Minibinder design against a bacterial RelE/ParE family toxin

The target is a type II toxin-antitoxin system RelE/ParE family toxin from bacteria.

Target sequence: MIKSFRDQETQKVFSRQRSRKLPPDIQQVAYRKLRMLSNAQTLADLRIPPANRLEKLAGDRAGQYSIRINDQWRICFEWHDGGAYKVEIVDYH

Starting binder, 70 residues: QNQEINEAIDRLEEINDILYRLLLAIRRYREQHRGNEGAARRAEYYIDILRRILEILERILDELDRERQQ

Computed backbone of the complex, before any changes:
């Protein structure tokens, strides 16, 4: 379950509102992945499908996880208490 | 043409959401029945089928999205 968003643009995508700041060609896939994040009850649920590439992040984002939108974009979040916090669509070159 | 593609994508996204929720429900069933090897094995079989269906659905959705952007 998603408990909070880090920014307005991610919240707009989850609410099926078009974001003018994010590329138009990622927003459908981002919505689908946000739905999966919302439905997950455990972190392990997000390993399905494998294309999510669930990853524990390091460095400046230590304490976060990500699931993949495409080769360039990810959804980053914190996970605790059976929920996702500070959910954010991130350009992850 | 994009209107037809948009409708197809919307329907397939709804199906994807339903199938993902079903897969997660079967995962919970398996956890609740860990002491019953028969039930757990049957649940694992259905989870694997659903996982494969979701991979196919993702490929179809990606293809439709590419066609829409042409």
């Amino acid at each position: 379950m998603i408990k909070s968003f880090r920014d307005q643009e991610t919240q707009k995508v989850f609410s099926r509102q078009r974001s003018r700041k994010l590329p138009p060609d990622i927003q459908q896939v981002a919505y689908r992945k946000l739905r999966m994040l919302s439905n997950a009850q455990t972190l392990a649920d997000l390993r399905i499908p494998p294309a999510n590439r669930l990853e524990k992040l390091a460095g400046d984002r230590a304490g976060q996880y990500s699931i993949r939108i495409n080769d360039q974009w990810r959804i980053c979040f914190e996970w605790h208490d059976g929920g996702a916090y500070k959910v954010e669509i991130v350009d992850y070159h | 043409q994009n209107q037809e593609i948009n409708e197809a994508i919307d329907r397939l996204e709804e199906i994807n959401d339903i199938l993902y929720r079903l897969l997660l429900a079967i995962r919970r069933y398996r956890e609740q029945h860990r002491g019953n090897e028969g039930a757990a094995r049957r649940a694992e079989y259905y989870i694997d089928i659903l996982r494969r269906i979701l991979e196919i659905l993702e490929r179809i959705l990606d293809e439709l999205d590419r066609e829409r952007q042409q």

Every structure and every outcome below comes from a structure prediction model; no assay has measured any of this binding.

Trial 1. Assess whether E13K/R27G/E58F is predicted to damage binding to the target. The reference here is the starting design. On the binder's helix 1, E13 forms a salt bridge and packing contact with the target's R32 and a hydrogen bond to its Q28, while R27 pairs with D45 and packs on I48. On helix 2, E58 forms a salt bridge with K33.
Result: It does; predicted binding suffers badly, and the starting design remains the reference. The binder shifts to a different pose. K13 only grazes R16 and Y31, G27 has slight contact with I48, and F58 packs on Y31, R32 and R35. A likely factor is charge: K13 brings a positive side chain to a positively charged patch where E13 was attractive.

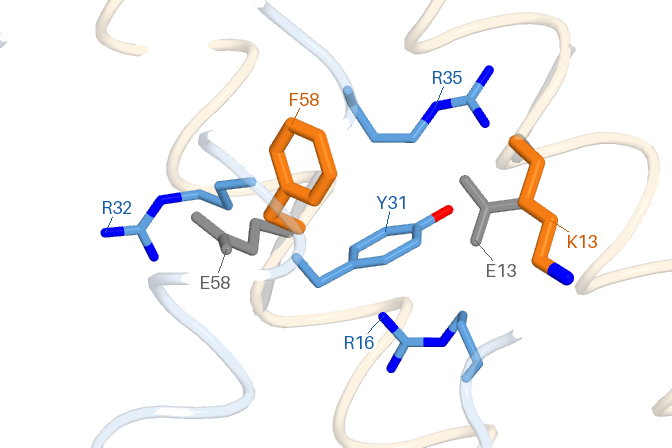
Close-up of E13K and E58F near the target's R16, Y31, R32 and R35, with the old side chains gray, the new ones orange, the target's residues blue, and the old binder laid onto the new pose. These views use one predicted model apiece and draw its polar contacts as dashes; the description keeps to bonds found in a majority of the models.

Trial 2. Is the N16R/R28Y/R51W variant predicted to be worse at binding the target than the reference? N16, on helix 1, lightly touches the target's R32 and M36. R28, further along that helix, packs on Q41 and forms a salt bridge with D45. R51, on helix 2, packs on I48.
Result: Yes, it is predicted to be much worse, and the reference is unchanged. The model finds no reliable placement for the variant, so no new contacts can be read. One plausible contributor is R28Y, since tyrosine lacks the positive charge that pairs with D45.

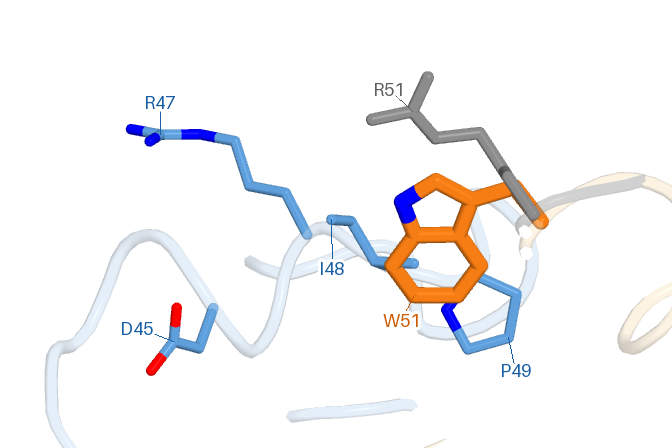
Close-up of R51W near the target's D45, R47, I48 and P49, with the variant laid onto the earlier design's pose.

Trial 3. What is the expected affinity change for the N16Q/E58M/Q69R variant? N16 has only light contact with the target's R32 and M36, E58 forms a salt bridge with K33, and Q69, near the end of helix 2, packs on D25.
Result: An increase is predicted, and this variant becomes the reference. Q16 now packs on R32 and hydrogen-bonds to its backbone, M58 packs on M36 and P49, and R69 still packs on D25. Elsewhere, E13 gains packing on Y31, R28 a hydrogen bond to Q41, and L54 packing on P49. The longer Q16 side chain probably reaches the target better, but the three mutations are not separated.

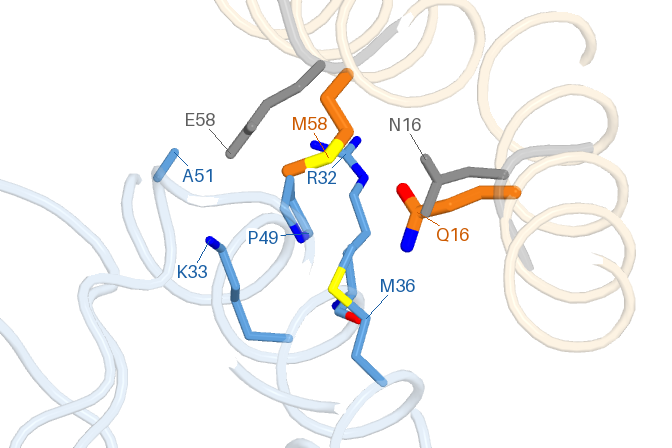
Close-up of N16Q and E58M near the target's R32, K33, M36, P49 and A51.

Trial 4. Assess whether I15L/R51L/R68Q is predicted to damage binding to the target. I15, on helix 1, has no steady target contact. On helix 2, R51 packs on the target's I48 and R68 lightly touches Q28.
Result: It doesn't; predicted binding is about the same, and the reference is kept. L15 still has no steady contact, L51 packs on P49 and P50 instead of I48, and Q68 hydrogen-bonds to Q28. Meanwhile Q16 no longer packs on R32, nor L23 on I48, and R21 is no longer close to the like-charged R35. These gains and losses may roughly cancel.

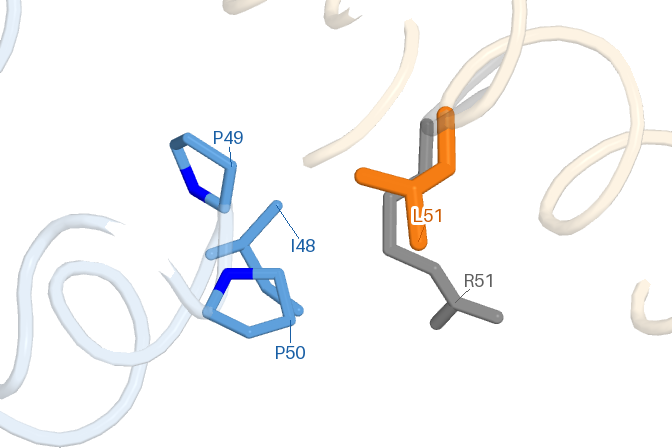
Close-up of R51L near the target's I48, P49 and P50.

Trial 5. Is the E55L/L61E/R68Y variant predicted to be worse at binding the target than the reference? All three positions are on helix 2. E55 lightly touches the target's P49 and P50, L61 packs on R32, and R68 has slight contact with Q28.
Result: Yes, much worse by prediction, so the reference stands. E61 gains a salt bridge with R32 and a hydrogen bond to Q28, but L55 and Y68 have no steady contact. E13 loses its salt bridge with R32 and packs on R35 instead, while Q16 swaps its bond to the R32 backbone for one to R35. Perhaps E61 competes with E13 for the same positive charge.

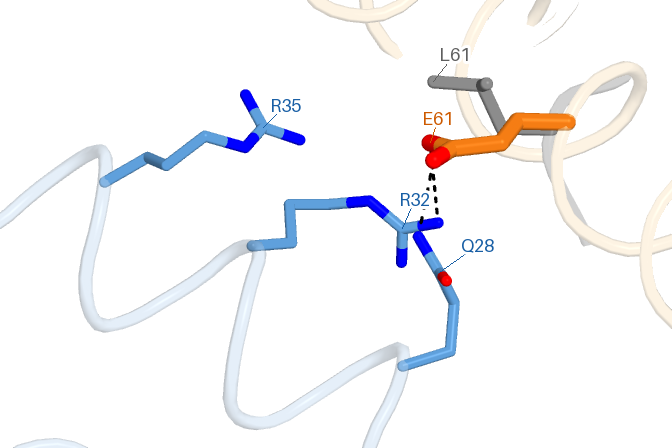
Close-up of L61E near the target's Q28, R32 and R35, with the old binder laid onto the new pose.

Trial 6. What is the expected affinity change for the I9Y/R21Q/M58V variant? I9, early in helix 1, grazes the target's Q28 and R32. R21 packs on and hydrogen-bonds to N39, despite sitting near the like-charged R35. M58 packs on M36 and P49.
Result: A large decrease is predicted, and the reference does not change. The predicted complex is too uncertain to show what replaces these contacts. Valine is shorter than methionine, so V58 may fill less of the space beside M36 and P49, though the share of each mutation is unknown.

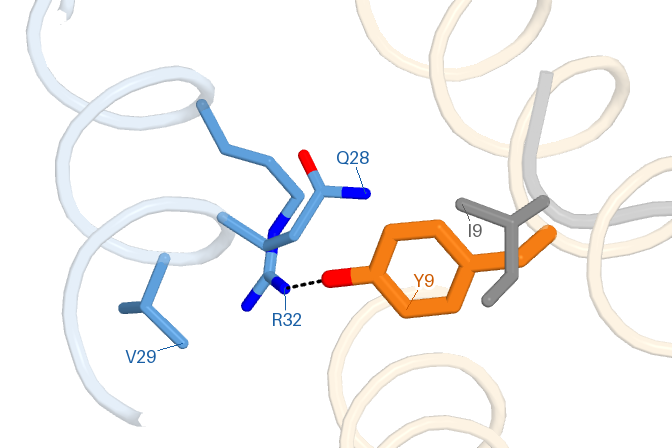
Close-up of I9Y near the target's Q28, V29 and R32.

Trial 7. Assess whether R21Q/L61F/D65T is predicted to damage binding to the target. R21 packs on and hydrogen-bonds to the target's N39, close to R35. On helix 2, L61 packs on R32 and D65 forms a salt bridge with that same arginine.
Result: It does; predicted binding suffers heavily, and the reference holds. Again no dependable pose emerges. Threonine is uncharged, so T65 cannot replace the salt bridge with R32; that loss probably contributes.

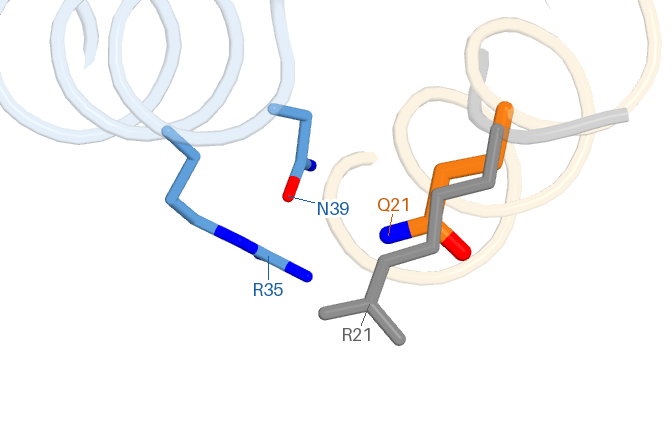
Close-up of R21Q near the target's R35 and N39.

Trial 8. Is the E13R/Y20R/R21H variant predicted to be worse at binding the target than the reference? All three positions are on helix 1. E13 packs on the target's Y31 and R32 and forms a salt bridge with R32. Y20 packs on M36, N39 and I48 and hydrogen-bonds to the backbone of D45 and I48. R21 packs on and hydrogen-bonds to N39.
Result: Yes, far worse by prediction, and the reference remains. The binder's position cannot be predicted with confidence. E13R likely hurts by setting a positive charge against R32, in line with the charge argument for K13 in trial 1.

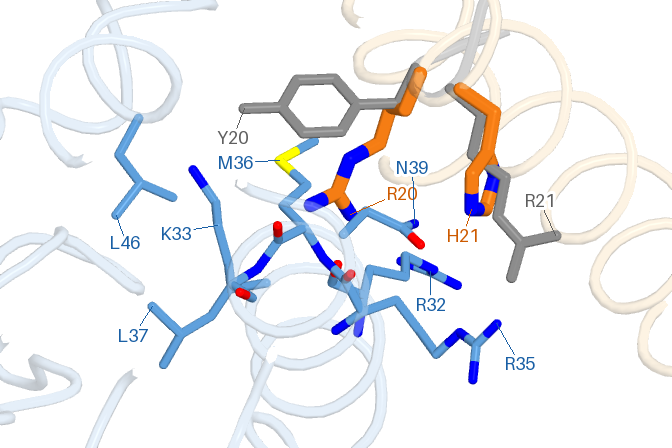
Close-up of Y20R and R21H near the target's R32, K33, R35, M36, L37, N39 and L46, with the variant laid onto the earlier design's pose.

Trial 9. What is the expected affinity change for the I9R/Y20L/R27S variant? I9 grazes the target's Q28 and R32. Y20 packs on M36, N39 and I48, with hydrogen bonds to the backbone of D45 and I48. R27 forms a salt bridge with D45 and packs on I48.
Result: A large decrease is predicted; the reference is retained. R9 packs on Q28, L20 keeps only M36 and N39, and S27 just brushes I48. L24 also loses packing on N39, and R51 on I48. Leucine has no hydroxyl group, so L20 cannot make the tyrosine's hydrogen bonds, a probable part of the loss.

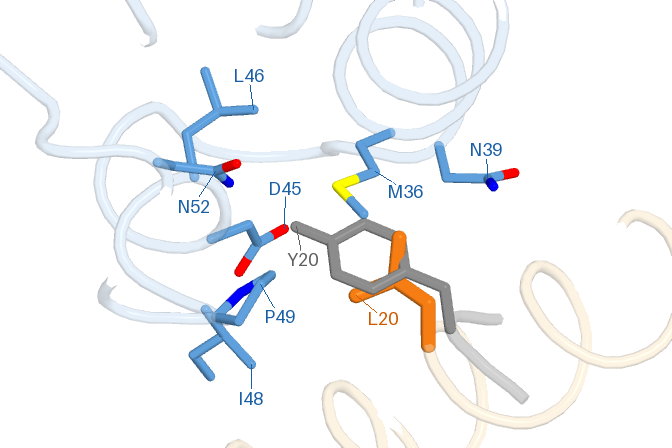
Close-up of Y20L near the target's M36, N39, D45, L46, I48, P49 and N52.

Trial 10. Assess whether Y20K/R28K/E55R is predicted to damage binding to the target. Y20 has the packing and backbone hydrogen bonds described in trial 9. R28 packs on and hydrogen-bonds to the target's Q41, and E55 lightly touches P49 and P50.
Result: It does; predicted binding drops sharply, and the reference is untouched. No trustworthy pose is available for comparison. Lysine lacks an aromatic ring, so K20 probably packs less well beside M36 and I48.

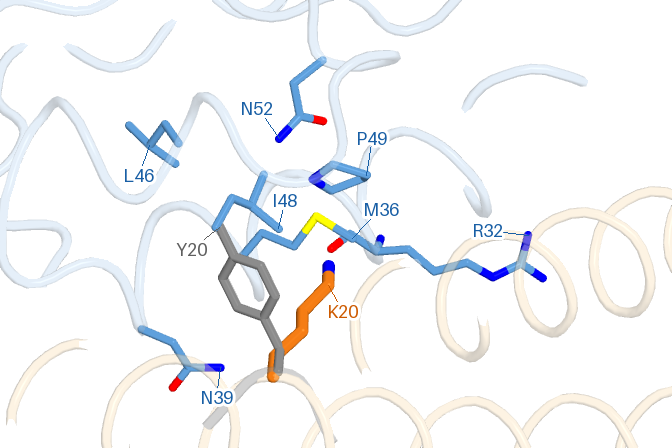
Close-up of Y20K near the target's R32, M36, N39, L46, I48, P49 and N52, with the variant laid onto the earlier design's pose.

Trial 11. Is the I9H/L54Y/D62E variant predicted to be worse at binding the target than the reference? I9 grazes the target's Q28 and R32. On helix 2, L54 packs on P49 and D62 has light contact with V29 and R32.
Result: Yes, it is predicted to be much worse, so the reference stays. Yet H9 and Y54 keep the old contacts, and E62 loses only V29. D65 gains packing on Q28, while Q16 loses its bond to the R32 backbone, L23 its packing on I48, and L24 its packing on N39. These changes do not clearly explain so large a drop.

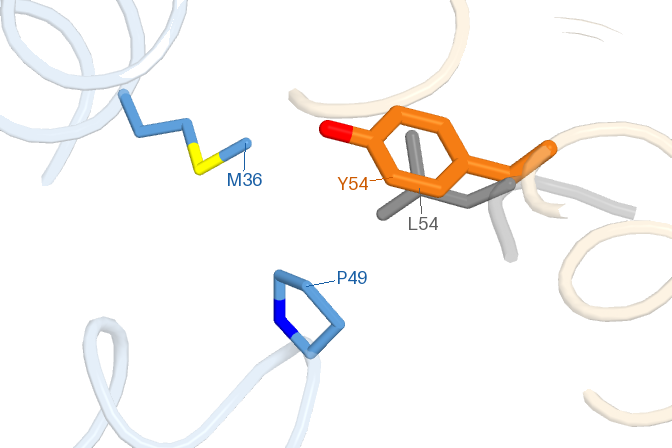
Close-up of L54Y near the target's M36 and P49.

Trial 12. What is the expected affinity change for the L23F/R27W/D65E variant? L23, on helix 1, packs on the target's I48. R27 packs there too and forms a salt bridge with D45. D65, on helix 2, forms a salt bridge with R32.
Result: A large decrease is predicted, and the reference carries on. F23 and W27 both pack on I48, and E65 keeps the salt bridge. R68 gains a hydrogen bond to Q28, but E13 loses packing on Y31, Q16 its bond to the R32 backbone, and R51 its packing on I48. Uncharged W27 cannot pair with D45, which may account for part of the loss.

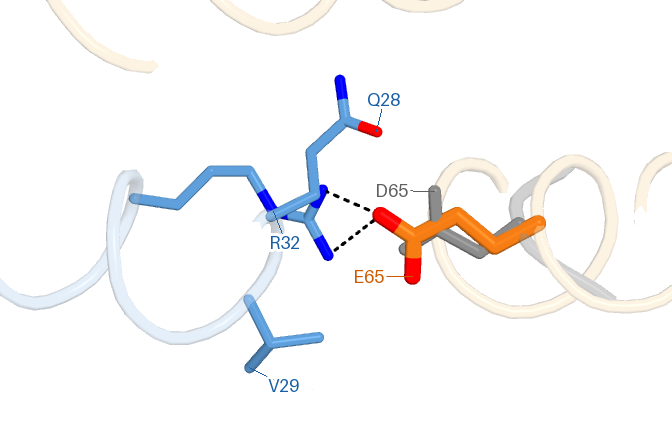
Close-up of D65E near the target's Q28, V29 and R32.

Trial 13. Assess whether Y20K/R21Y/R28Q is predicted to damage binding to the target. Y20 packs on the target's M36, N39 and I48 and bonds to the backbone of D45 and I48. R21 packs on and hydrogen-bonds to N39, and R28 does the same with Q41.
Result: It does; the predicted loss is large, and the reference survives. The variant's pose is unreliable. Losing the aromatic ring at position 20 is again a plausible contributor, as in trial 10, but R21Y and R28Q could matter too.

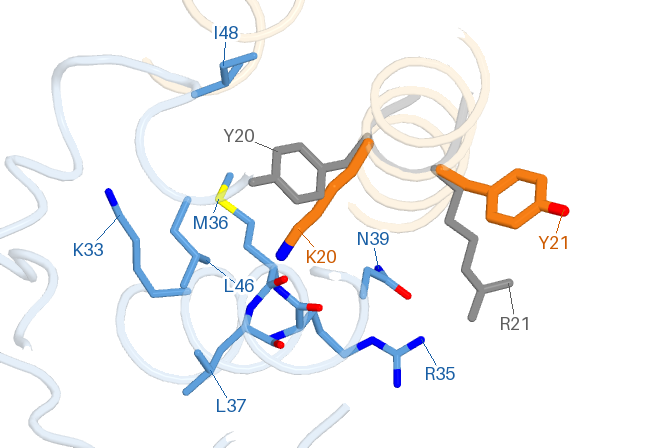
Close-up of Y20K and R21Y near the target's K33, R35, M36, L37, N39, L46 and I48, with the variant laid onto the earlier design's pose.

Trial 14. Is the Y20D/L24A/L61T variant predicted to be worse at binding the target than the reference? Y20 has the same contacts as in trial 13. L24, one turn further along helix 1, packs on the target's N39 and D45, and L61 packs on R32.
Result: Yes, far worse by prediction; the reference is not replaced. The model does not commit to a binding pose. All three new side chains are smaller than the old, so lost packing is a reasonable inference.

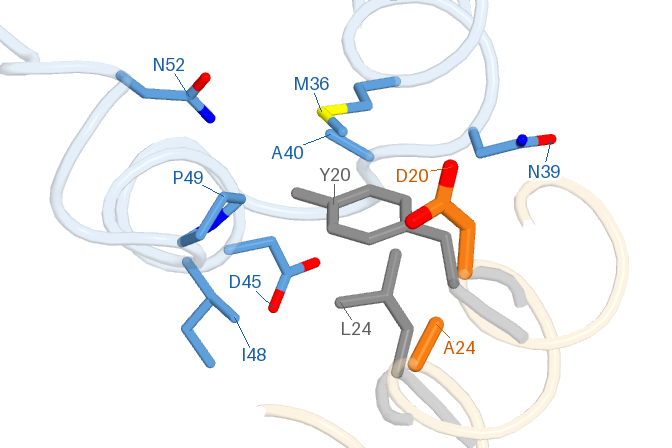
Close-up of Y20D and L24A near the target's M36, N39, A40, D45, I48, P49 and N52, with the variant laid onto the earlier design's pose.

Trial 15. What is the expected affinity change for the L12F/L23I/E63V variant? L12, on helix 1, and E63, on helix 2, have no steady target contact. L23 packs on the target's I48.
Result: An increase is predicted, and this variant is the new reference. I23 still packs on I48, while F12 and V63 remain without steady contact. The contacts therefore do not explain the gain, nor show which mutation brings it.

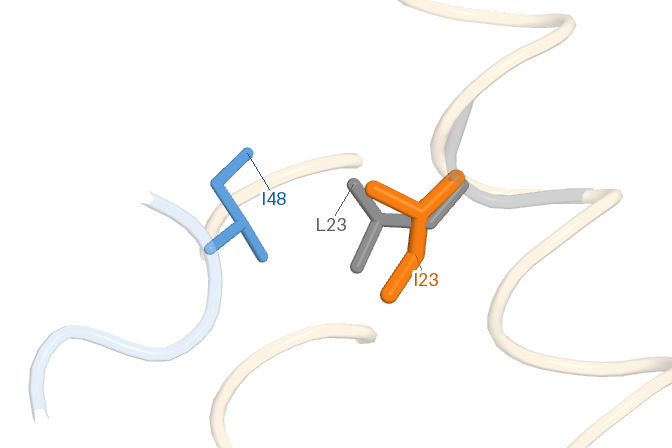
Close-up of L23I near the target's I48.

Trial 16. Assess whether R21G/I23V/L54F is predicted to damage binding to the target. R21 packs on and hydrogen-bonds to the target's N39, I23 packs on I48, and L54 packs on P49.
Result: It does; predicted binding falls steeply, and the reference is kept. V23 and F54 hold their contacts, but G21 has none that is steady. Q16 also loses packing on R32, L24 on N39, and R28 on Q41. Glycine has no side chain with which to reach N39, a likely contributor.

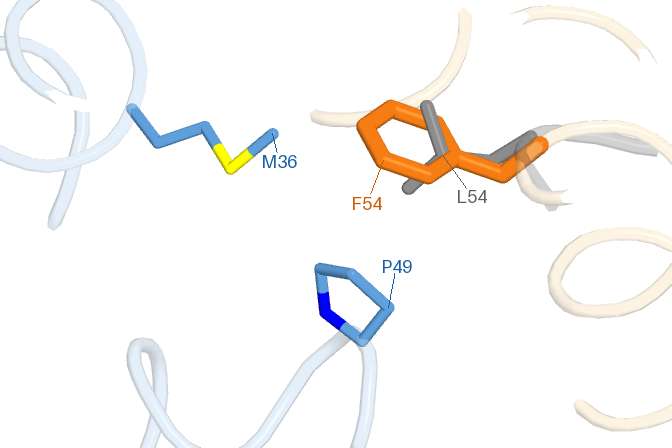
Close-up of L54F near the target's M36 and P49.

Trial 17. Is the I9Y/D17N/Y20A variant predicted to be worse at binding the target than the reference? I9 packs on the target's Q28. D17, on helix 1, forms a salt bridge with R35 and a hydrogen bond to N39. Y20 packs on M36, N39 and I48 and bonds to the backbone of D45 and I48.
Result: Yes, much worse by prediction, and the reference is unchanged. Where the variant would sit remains unclear. Asparagine is neutral, so N17 cannot keep the salt bridge with R35, which probably adds to the loss.

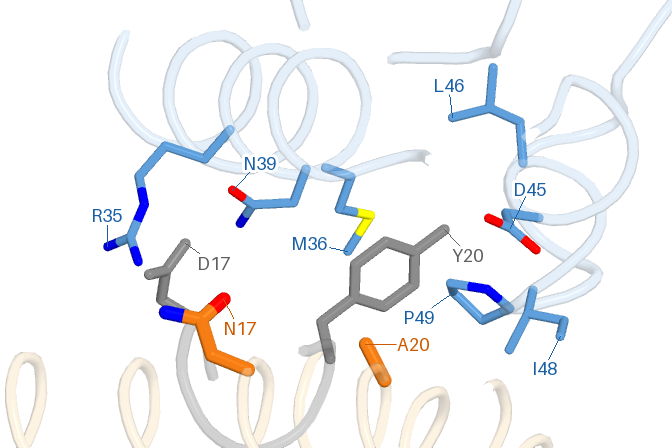
Close-up of D17N and Y20A near the target's R35, M36, N39, D45, L46, I48 and P49.

The best design overall is the variant from trial 15, which also carries the mutations from trial 3. It is predicted to bind better than the starting design, with a confidently modelled interface.

Final binder: QNQEINEAIDRFEEIQDILYRLILAIRRYREQHRGNEGAARRAEYYIDILRRILEILMRILDVLDRERRQ

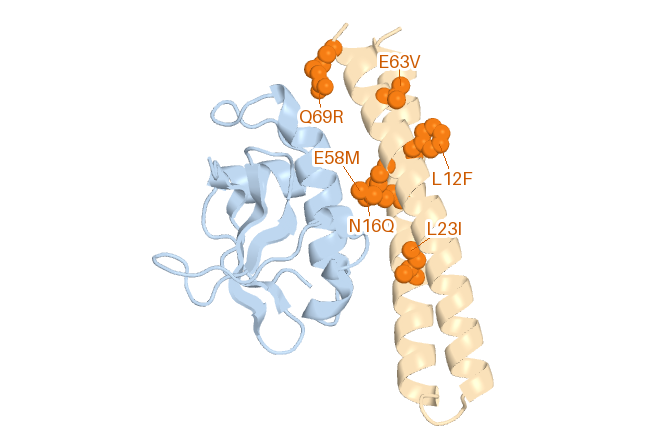
The whole final complex, with the target pale blue, the binder pale orange, and the side chains that differ from the start shown as orange spheres.

What this target wants from a binder

The predictions favor a helix 1 that combines charge pairing with a central aromatic residue. The target's R16, R32 and R35 suit acidic partners: E13 and D17 on helix 1, and D65 on helix 2. Positive residues at 13 are best avoided. An extra acid is not automatically useful, as L61E shows. Near D45, a positive residue at 27 looks valuable; glycine, serine and tryptophan all appear in much weaker variants.

Y20 seems central, joining packing on M36, N39 and I48 with hydrogen bonds to the backbone. Every variant replacing it is predicted to be far worse, though always alongside other mutations. R21 shows the same pattern, so its contact with N39 seems worth keeping despite the nearby R35.

Around these, the predictions favor Q16 against R32, a leucine at 24, isoleucine or leucine at 23 against I48, and M58 against M36 and P49. Position 51 looks more tolerant, since leucine is accepted there in trial 4. Because mutations were always tested in threes, these are preferences for whole combinations, not proven effects of single residues.